Biochemist: The target is a DUF4326 domain-containing protein, or possibly one domain of it: METTVVRLRRQGGKVVQDCDVYIGRRCNMGGWNLPESKWANPFKIGTDGTRDEVIQKYYNHIVSKPELISSLHELRGKRLGCWCKPNPCHGDILLYILQQYSNTQS

The starting design is a 79-residue minibinder: QKVEVEIRGKKFKVSPIVKALLKLYKLLVEKNGGKVSDDLFFEAIEEVVEKYPDQSAEDIISELNENEEFYKEFIKALQ

The predicted pose of the binder on its target:
């Protein structure tokens, strides 16, 4: 089963694209009530750099924290929900990290 | 670099990108026959980040969640 990144979506008051693991910041608007995820990207474009610099900071943030690394198995085979697709985002970095750690085991 | 907007007689300070979002959302609501919906608001966010690629949907949503009164007043103004 493949891990994917999906954009959460509602239509006509109903969820038409859900996720298995939410990976975003707190969101209590647009019909959503989602607490902040431990996978949320704490870095903001502008304040923390360009989009590419923010993505690099996010990568370093995840790989530097043993607690997050030990939790990566929770993401395997799951739909990871965020707001950013189709634009590149921290969800793509999680997919990349998952691939790296799968390759290490083989 | 917050800018001031006024909604229903109340003043708020928001980023320029959130101000641009509000203008686009109002247009989308007008095209939807004046009907407000949650999915149009998230559609407006998508269009803004497409036009301004140095912005992220996560950052915009985060700003709005930190200013819930602003969001609620804006939605009320369109009804």
């Amino acid at each position: 089963m493949e891990t994917t990144v999906v954009r959460l979506r509602r239509q006509g008051g109903k969820v038409v694209q859900d996720c298995d693991v939410y990976i975003g910041r707190r969101c209590n608007m647009g019909g959503w009530n989602l607490p902040e995820s431990k996978w949320a990207n704490p870095f903001k474009i502008g304040t923390d750099g360009t989009r590419d610099e923010v993505i690099q900071k996010y990568y370093n943030h995840i790989v530097s924290k043993p607690e997050l690394i030990s939790s990566l198995h929770e993401l395997r085979g799951k739909r990871l929900g965020c707001w950013c697709k189709p634009n590149p985002c921290h969800g793509d970095i999680l997919l990349y990290i998952l691939q790296q750690y799968s390759n290490t085991q083989s | 670099q917050k800018v001031e907007v006024e909604i229903r007689g109340k003043k708020f300070k928001v980023s320029p990108i959130v101000k641009a979002l509000l203008k686009l959302y109002k247009l989308l609501v007008e095209k939807n026959g004046g009907k407000v919906s949650d999915d149009l608001f998230f559609e407006a966010i998508e269009e803004v980040v497409e036009k301004y690629p140095d912005q992220s949907a996560e950052d915009i949503i985060s700003e709005l969640n930190e200013n819930e009164e602003f969001y609620k007043e804006f939605i009320k103004a369109l009804q």

Where do they meet?

Structural biologist: Mostly on the target's loops. The binder's second, third and fourth helices face a stretch from Arg25 to Trp32, along with Trp83. Target Arg7, Arg10, Lys44 and Arg51 add positive charge. The structures are computed, and every verdict reflects predicted interface scores, not measured affinity. Each design is compared with the template, the best one so far.

Biochemist: What does Y71F do? Binder Tyr71 packs on target Met29 and hydrogen-bonds to the Gly30 backbone.

Structural biologist: The score is about level, so the template stays. Phenylalanine keeps the Met29 contact without the hydrogen bond, suggesting the hydroxyl adds little here.

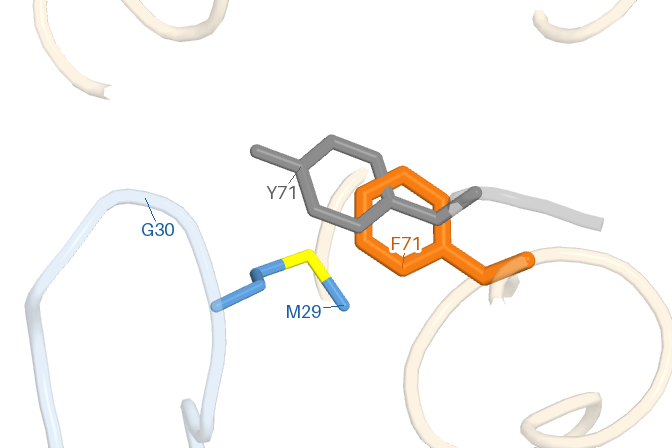
Y71F beside target Met29 and Gly30, with the old side chain gray, the new one orange and target residues blue. The close-ups each come from a single predicted structure, whose polar contacts are dashed; some don't hold up in repeat predictions, and the text doesn't count them.

Biochemist: And E46D with N65S? Binder Glu46 forms a salt bridge with target Arg7, while binder Asn65 lies against target Arg26, Cys27 and Met29, bonding to the loop's backbone.

Structural biologist: This is a better predicted binder and becomes the template. Aspartate keeps the salt bridge. Serine gives up packing but retains backbone bonds and adds a hydrogen bond to target Asn28, as does binder Glu68. A small polar residue may suit this loop, though either mutation could be responsible.

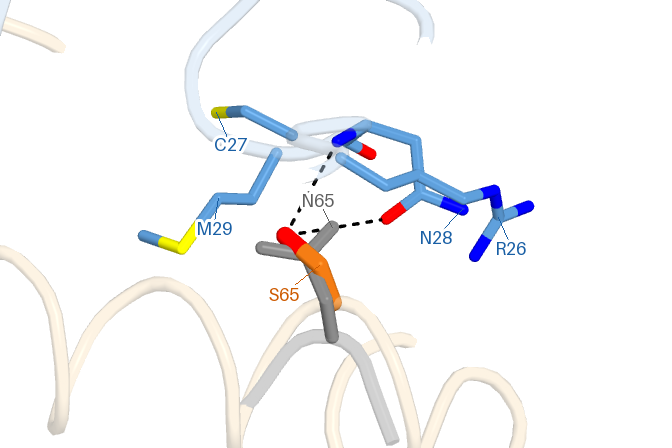
N65S with target Arg26, Cys27, Asn28 and Met29.

Biochemist: What about F42Y with S65D? Binder Phe42 touches target Arg7, Gly30, Trp32 and Trp83, and binder Ser65 bonds to target Arg26 and Asn28.

Structural biologist: The pair is inferior by the score. Tyrosine keeps only Trp83. Aspartate pairs with Arg26, but binder Glu68 loses both Arg26 and Asn28, so the acids may be competing.

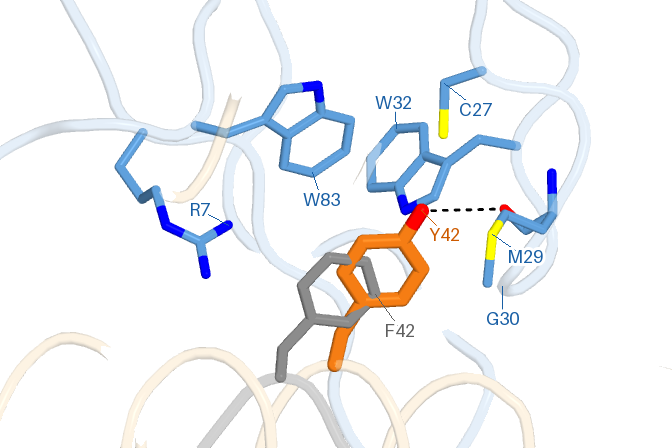
F42Y among target residues including Gly30, Trp32 and Trp83.

Biochemist: Suppose F42A removes that ring, and Y71R replaces the binder tyrosine on target Met29 and Gly30?

Structural biologist: That makes a poorer predicted binder. Alanine leaves the target's tryptophans and only grazes Arg10. Arginine reaches target Asn28 and Met29, while binder Glu68 again loses its partners. Lost nonpolar packing is one plausible cost.

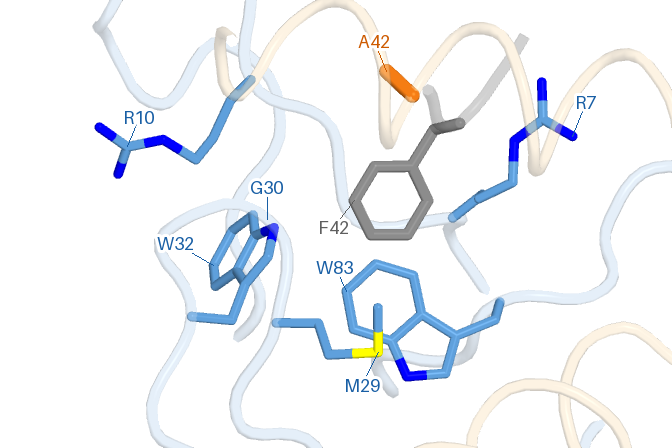
F42A with target Arg10, Gly30, Trp32 and Trp83.

Biochemist: How does Y71F fare alongside D39N? Binder Asp39 rests on target Gln11, and binder Tyr71 still meets target Met29 and Gly30.

Structural biologist: They fall below the template by the score. Asparagine adds a bond to the Gln11 backbone, but phenylalanine now scarcely reaches Met29. Y71F is neutral on the starting design, so losing a negative charge near target Arg10 may matter, although the template has also changed.

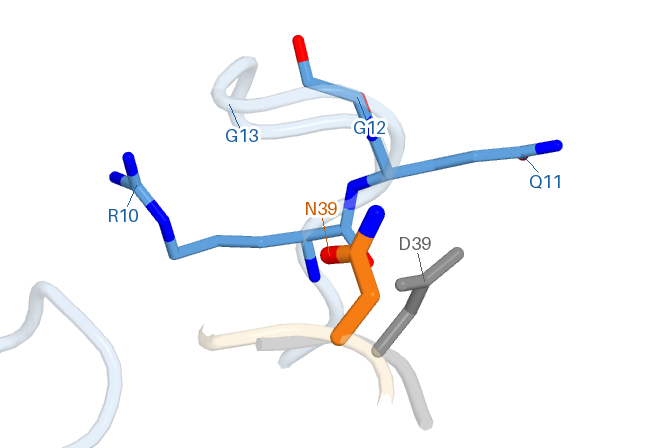
D39N beside target Arg10, Gln11 and Gly12.

Biochemist: And D39E with Y71S, at those same positions facing target Gln11 and Met29?

Structural biologist: The predicted binding is poorer. Glutamate keeps Gln11 and bonds to the target's Gly12 backbone. Serine still touches Met29 but loses the Gly30 bond, and binder Glu58 slips off target Trp83 and His90. Keeping the charge at 39 is not enough, perhaps because serine covers less than a ring.

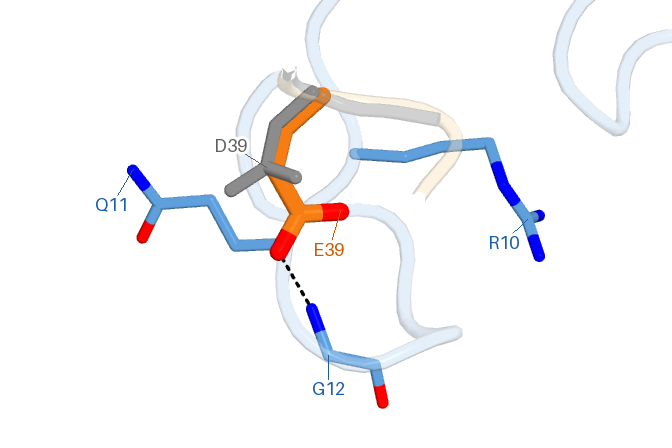
D39E near target Arg10, Gln11 and Gly12.

Biochemist: What happens with E58L? Binder Glu58 bonds to the backbone of target Trp83 and packs against Trp83 and His90.

Structural biologist: It is inferior by the score. Leucine touches only target Arg25. Its side chain cannot hydrogen-bond, which probably leaves backbone groups in this spot without a partner.

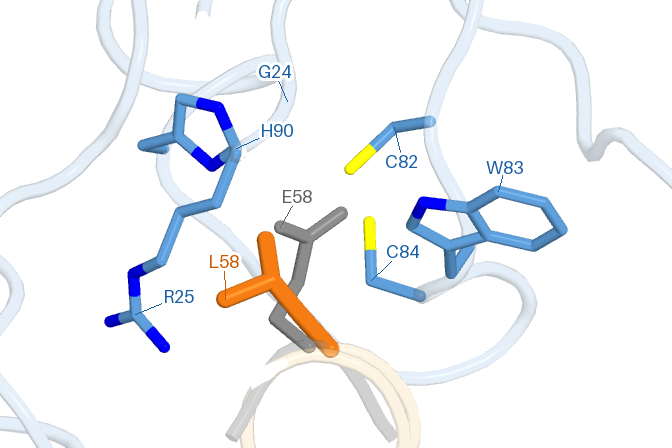
E58L with target Arg25, Trp83 and His90.

Biochemist: Take S56R with D59S. Binder Ser56 brushes target Ile45 and Arg51. Binder Asp59 pairs with target Arg25, touches Lys44 and bonds to the Ile45 backbone.

Structural biologist: The result is a much poorer predicted binder. Arginine puts positive charge beside Arg51, and serine holds no steady contact. Repulsion and a lost salt bridge probably both hurt on this basic surface.

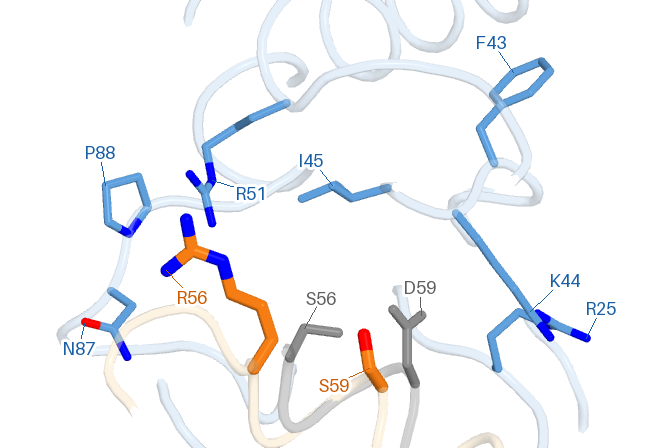
S56R and D59S with target Arg25, Lys44, Ile45 and Arg51.

Biochemist: What of F42M alone, replacing the binder ring against target Arg7, Gly30, Trp32 and Trp83?

Structural biologist: The score hardly moves, and the template stands. Methionine retains Gly30 and Trp83, so a sizeable nonpolar side chain seems sufficient, aromatic or not.

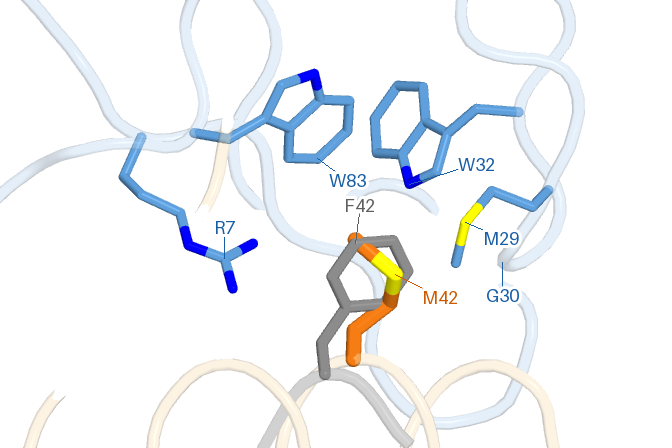
F42M facing target Gly30, Trp32 and Trp83.

Biochemist: How about V49R with I61L? Binder Val49 only skims target Asn87, and binder Ile61 sits on target Cys27, Met29 and Trp83.

Structural biologist: This design is superior by the score, and both mutations enter the template. Arginine runs along target Lys85, Pro86 and Asn87, hydrogen-bonding to the Lys85 backbone, while its own backbone bonds to Asn87. Leucine keeps Met29 and Trp83. The added reach may outweigh the like charge of nearby target Arg7, though leucine could contribute too.

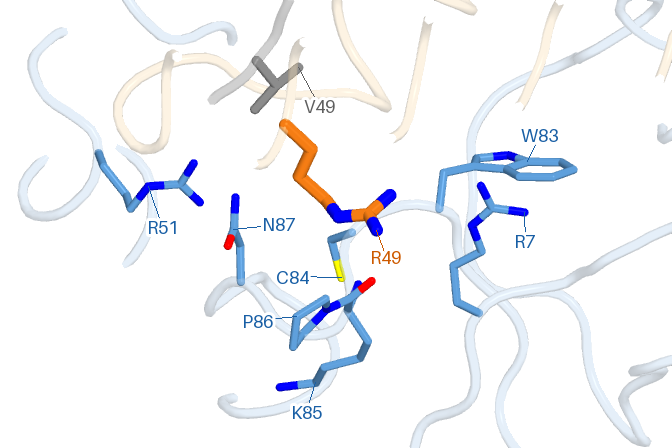
V49R with target Arg7, Lys85, Pro86 and Asn87.

Biochemist: And L64M, where binder Leu64 packs on target Met29?

Structural biologist: It is far inferior by the score. Methionine touches the same residue, so the contacts do not explain the drop. Leucine's branched shape may fit better, or better support the binder's fold.

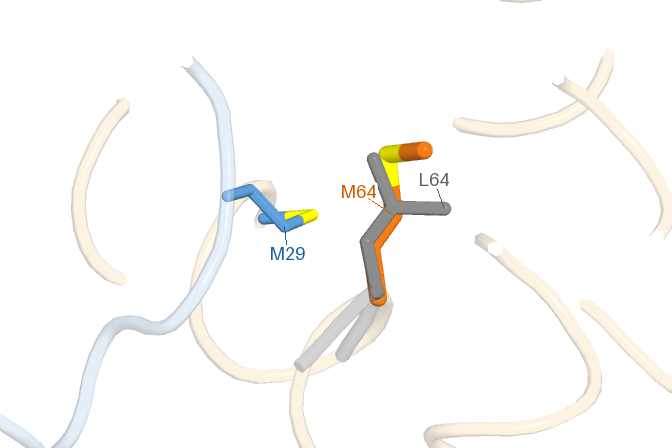
L64M beside target Met29.

Biochemist: What do S65W and Y71W do? Binder Ser65 bonds to target Arg26 and Asn28, and binder Tyr71 now touches just target Met29.

Structural biologist: Together they give a far poorer predicted binder. Binder Trp71 keeps Met29, but binder Trp65 merely leans on Arg26, with serine's hydrogen bonds gone. The bulk may keep the helix from settling against the loop.

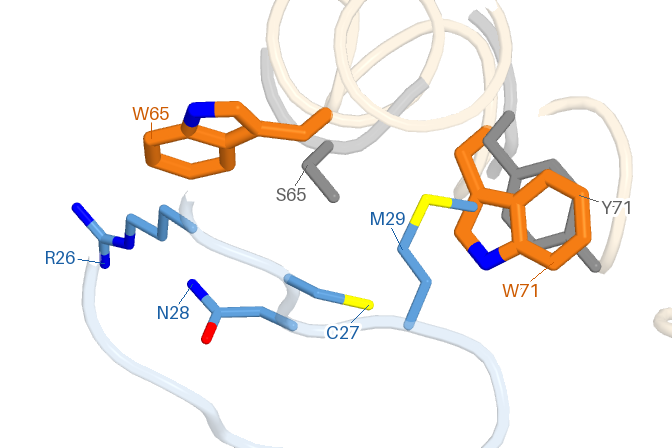
S65W and Y71W along target Arg26, Cys27, Asn28 and Met29.

Biochemist: Consider R49A with S56D. Binder Arg49 lies along target Lys85 to Asn87, and binder Ser56 packs on target Ile45.

Structural biologist: By the score, it is greatly inferior. Alanine makes no lasting contact, and aspartate only brushes target Ile45, Arg51 and Cys84, forming no salt bridge. Losing arginine's hold is a likely cause, but the effects are not separated.

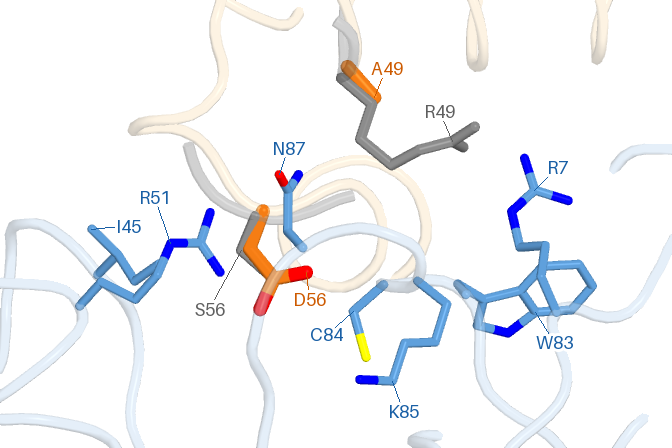
R49A and S56D with target residues including Ile45, Arg51, Lys85 and Asn87.

Biochemist: What about D38E with L64E? Binder Asp38 touches target Gly30, and binder Leu64 touches target Met29.

Structural biologist: That is a much poorer predicted binder, with no reliable docked arrangement from which to read contacts. Placing a charge against nonpolar Met29 could be costly, but D38E may share the blame.

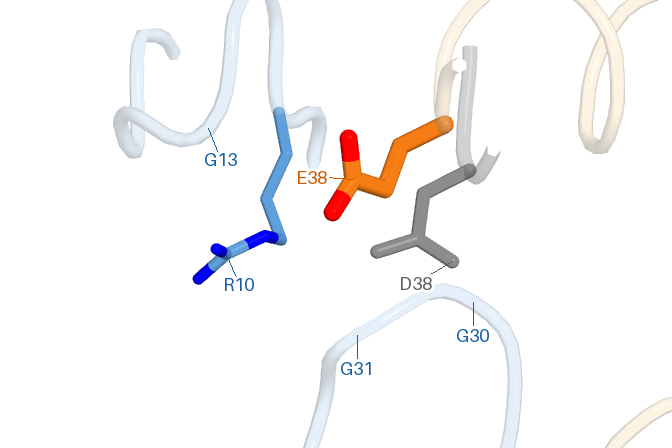
D38E with target Arg10, Gly30 and Gly31.

Biochemist: And D54W with S65I? Binder Asp54 has only glancing contact with target Ile45 and Arg51, while binder Ser65 bonds to target Arg26 and Asn28.

Structural biologist: The score puts it far below the template. Tryptophan stays peripheral, and the binder's backbone bonds to Arg51 disappear. Isoleucine packs on target Arg26, Cys27 and Met29 without hydrogen bonds. As with tryptophan at 65, packing seems a poor substitute for them.

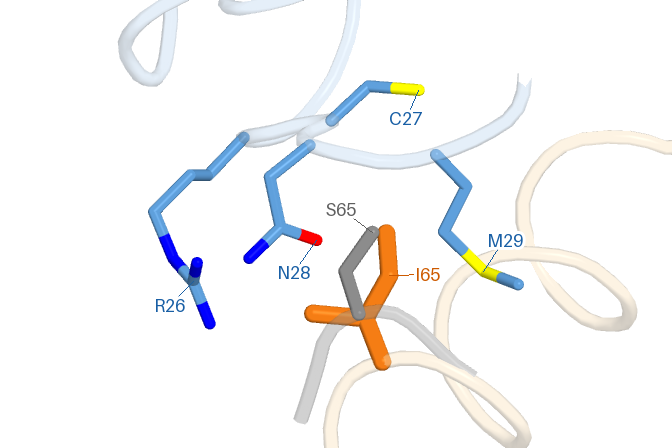
S65I against target Arg26, Cys27, Asn28 and Met29.

Biochemist: What does L21F do? Binder Leu21, in the first helix, has no steady target contact.

Structural biologist: It yields a better predicted binder, which takes over as template. Phenylalanine makes no steady target contact either. Elsewhere, binder Glu58 regains target Trp83, and binder Arg49 shifts from target Lys85 toward Arg7. The effect is presumably indirect, perhaps through packing within the binder.

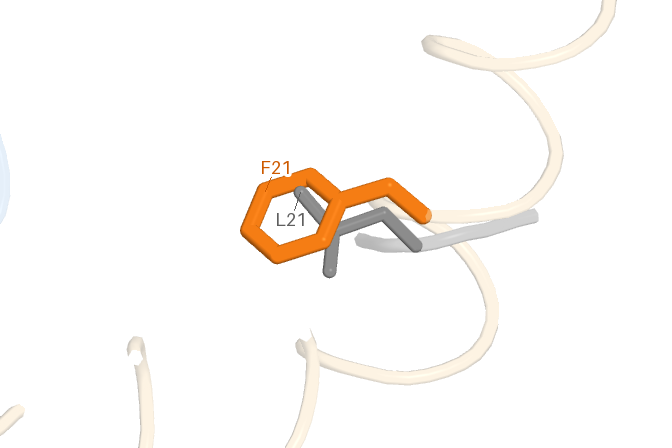
L21F, with no target residue close enough to be drawn.

Biochemist: How do R49V and S62E fare? Binder Arg49 now touches target Arg7 and bonds to the Trp83 backbone and to Asn87. Binder Ser62 rests on target Arg25.

Structural biologist: They are far inferior by the score. Valine hardly reaches Asn87. Glutamate gains salt bridges with target Arg25 and Lys44 but approaches the like charge of target Glu36. That repulsion, the loss of arginine, or both may outweigh the new pairings.

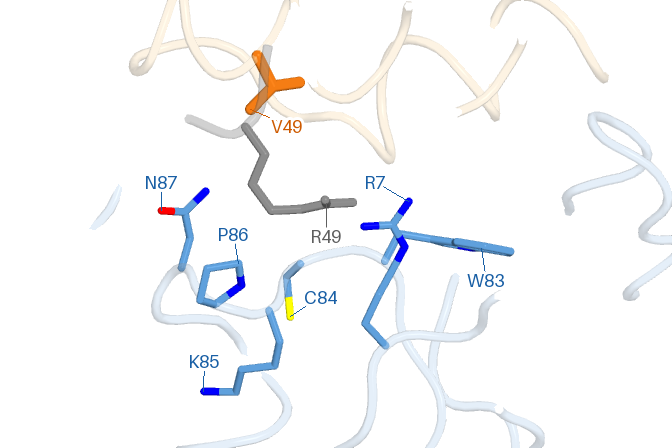
R49V with target Arg7, Trp83 and Asn87.

Biochemist: Take F41Y with E58N. Binder Phe41 packs on target Met29 and Gly30. Binder Glu58 contacts target Gly24, Arg25 and Trp83, bonding to the Arg25 backbone.

Structural biologist: Predicted binding is much poorer. Tyrosine keeps the same partners. Asparagine bonds to the Trp83 backbone and touches target Cys84, but loses Gly24 and Arg25. Given leucine's result too, position 58 may need glutamate's length and charge, though the hydroxyl at 41 could also cost something.

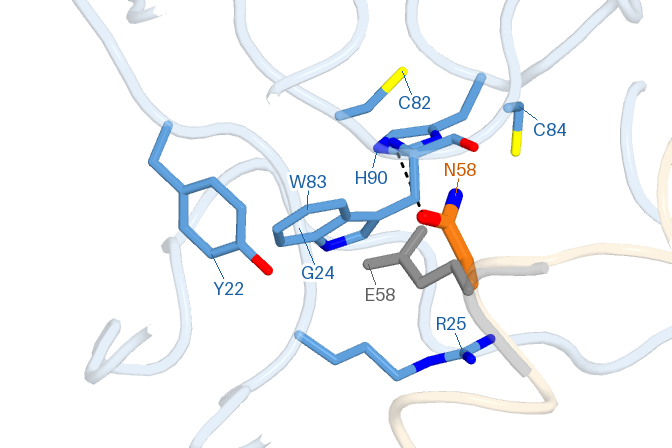
E58N with target Gly24, Arg25, Trp83 and Cys84.

Biochemist: And Q1E with R49M? Binder Gln1 grazes target Thr47, and binder Arg49 meets target Arg7, Trp83 and Asn87.

Structural biologist: This is a poorer predicted binder. Glutamate has no stable contact, and methionine just skims Asn87. Length alone apparently cannot replace arginine's hydrogen-bonding tip, although Q1E is not tested separately.

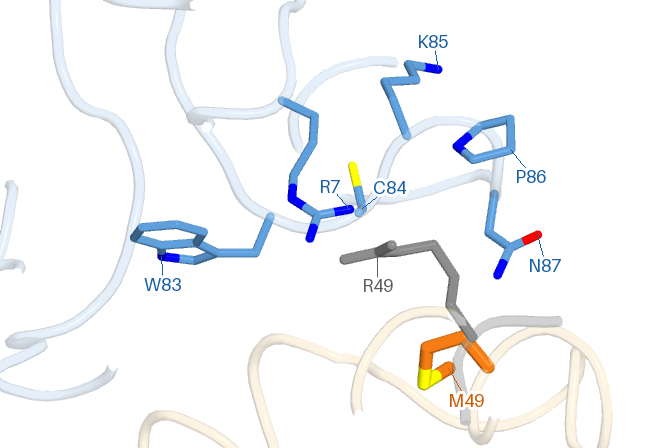
R49M near target Arg7, Trp83 and Asn87.

Biochemist: Which design is best overall?

Structural biologist: The one carrying L21F, E46D, V49R, I61L and N65S. It is a far better predicted binder than the start, with a confidently modelled interface: QKVEVEIRGKKFKVSPIVKAFLKLYKLLVEKNGGKVSDDLFFEAIDEVREKYPDQSAEDILSELSENEEFYKEFIKALQ

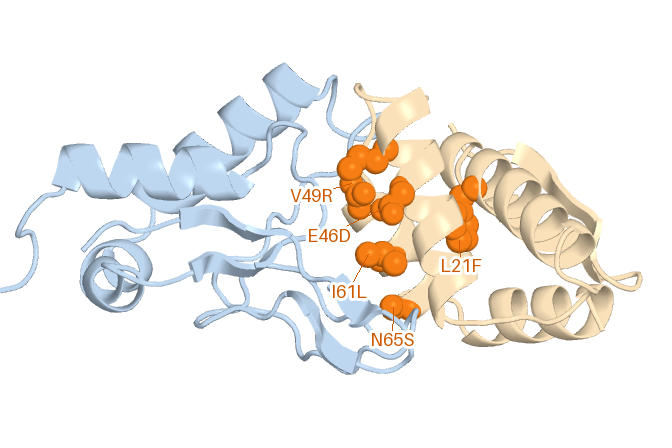
The final complex, target pale blue and binder pale orange, with side chains that differ from the start as orange spheres.

Biochemist: So what does this target want from a binder?

Structural biologist: The predictions favor nonpolar cover for target Met29, Gly30, Trp32 and Trp83, supplied by binder Phe41, Phe42, Leu61, Leu64 and Tyr71. Position 42 accepts methionine, whereas 64 strongly prefers leucine to it.

Around that patch, they favor well-placed polar groups on the binder: Glu58 by target Arg25 and Trp83, Asp59 pairing with target Arg25, Glu68 with target Arg26, and small Ser65 bonding to target Asn28. Binder Arg49 appears useful for reaching the backbone of the target's Trp83 to Asn87 loop, despite the basic surroundings. Binder Phe21 helps from outside the interface.

They argue against bulky nonpolar residues at 65, leucine at 58, alanine at 42, short side chains at 49, charge at 64 and positive charge beside target Arg51, though most of those warnings rest on paired mutations. Extra salt bridges alone do not ensure a better predicted binder.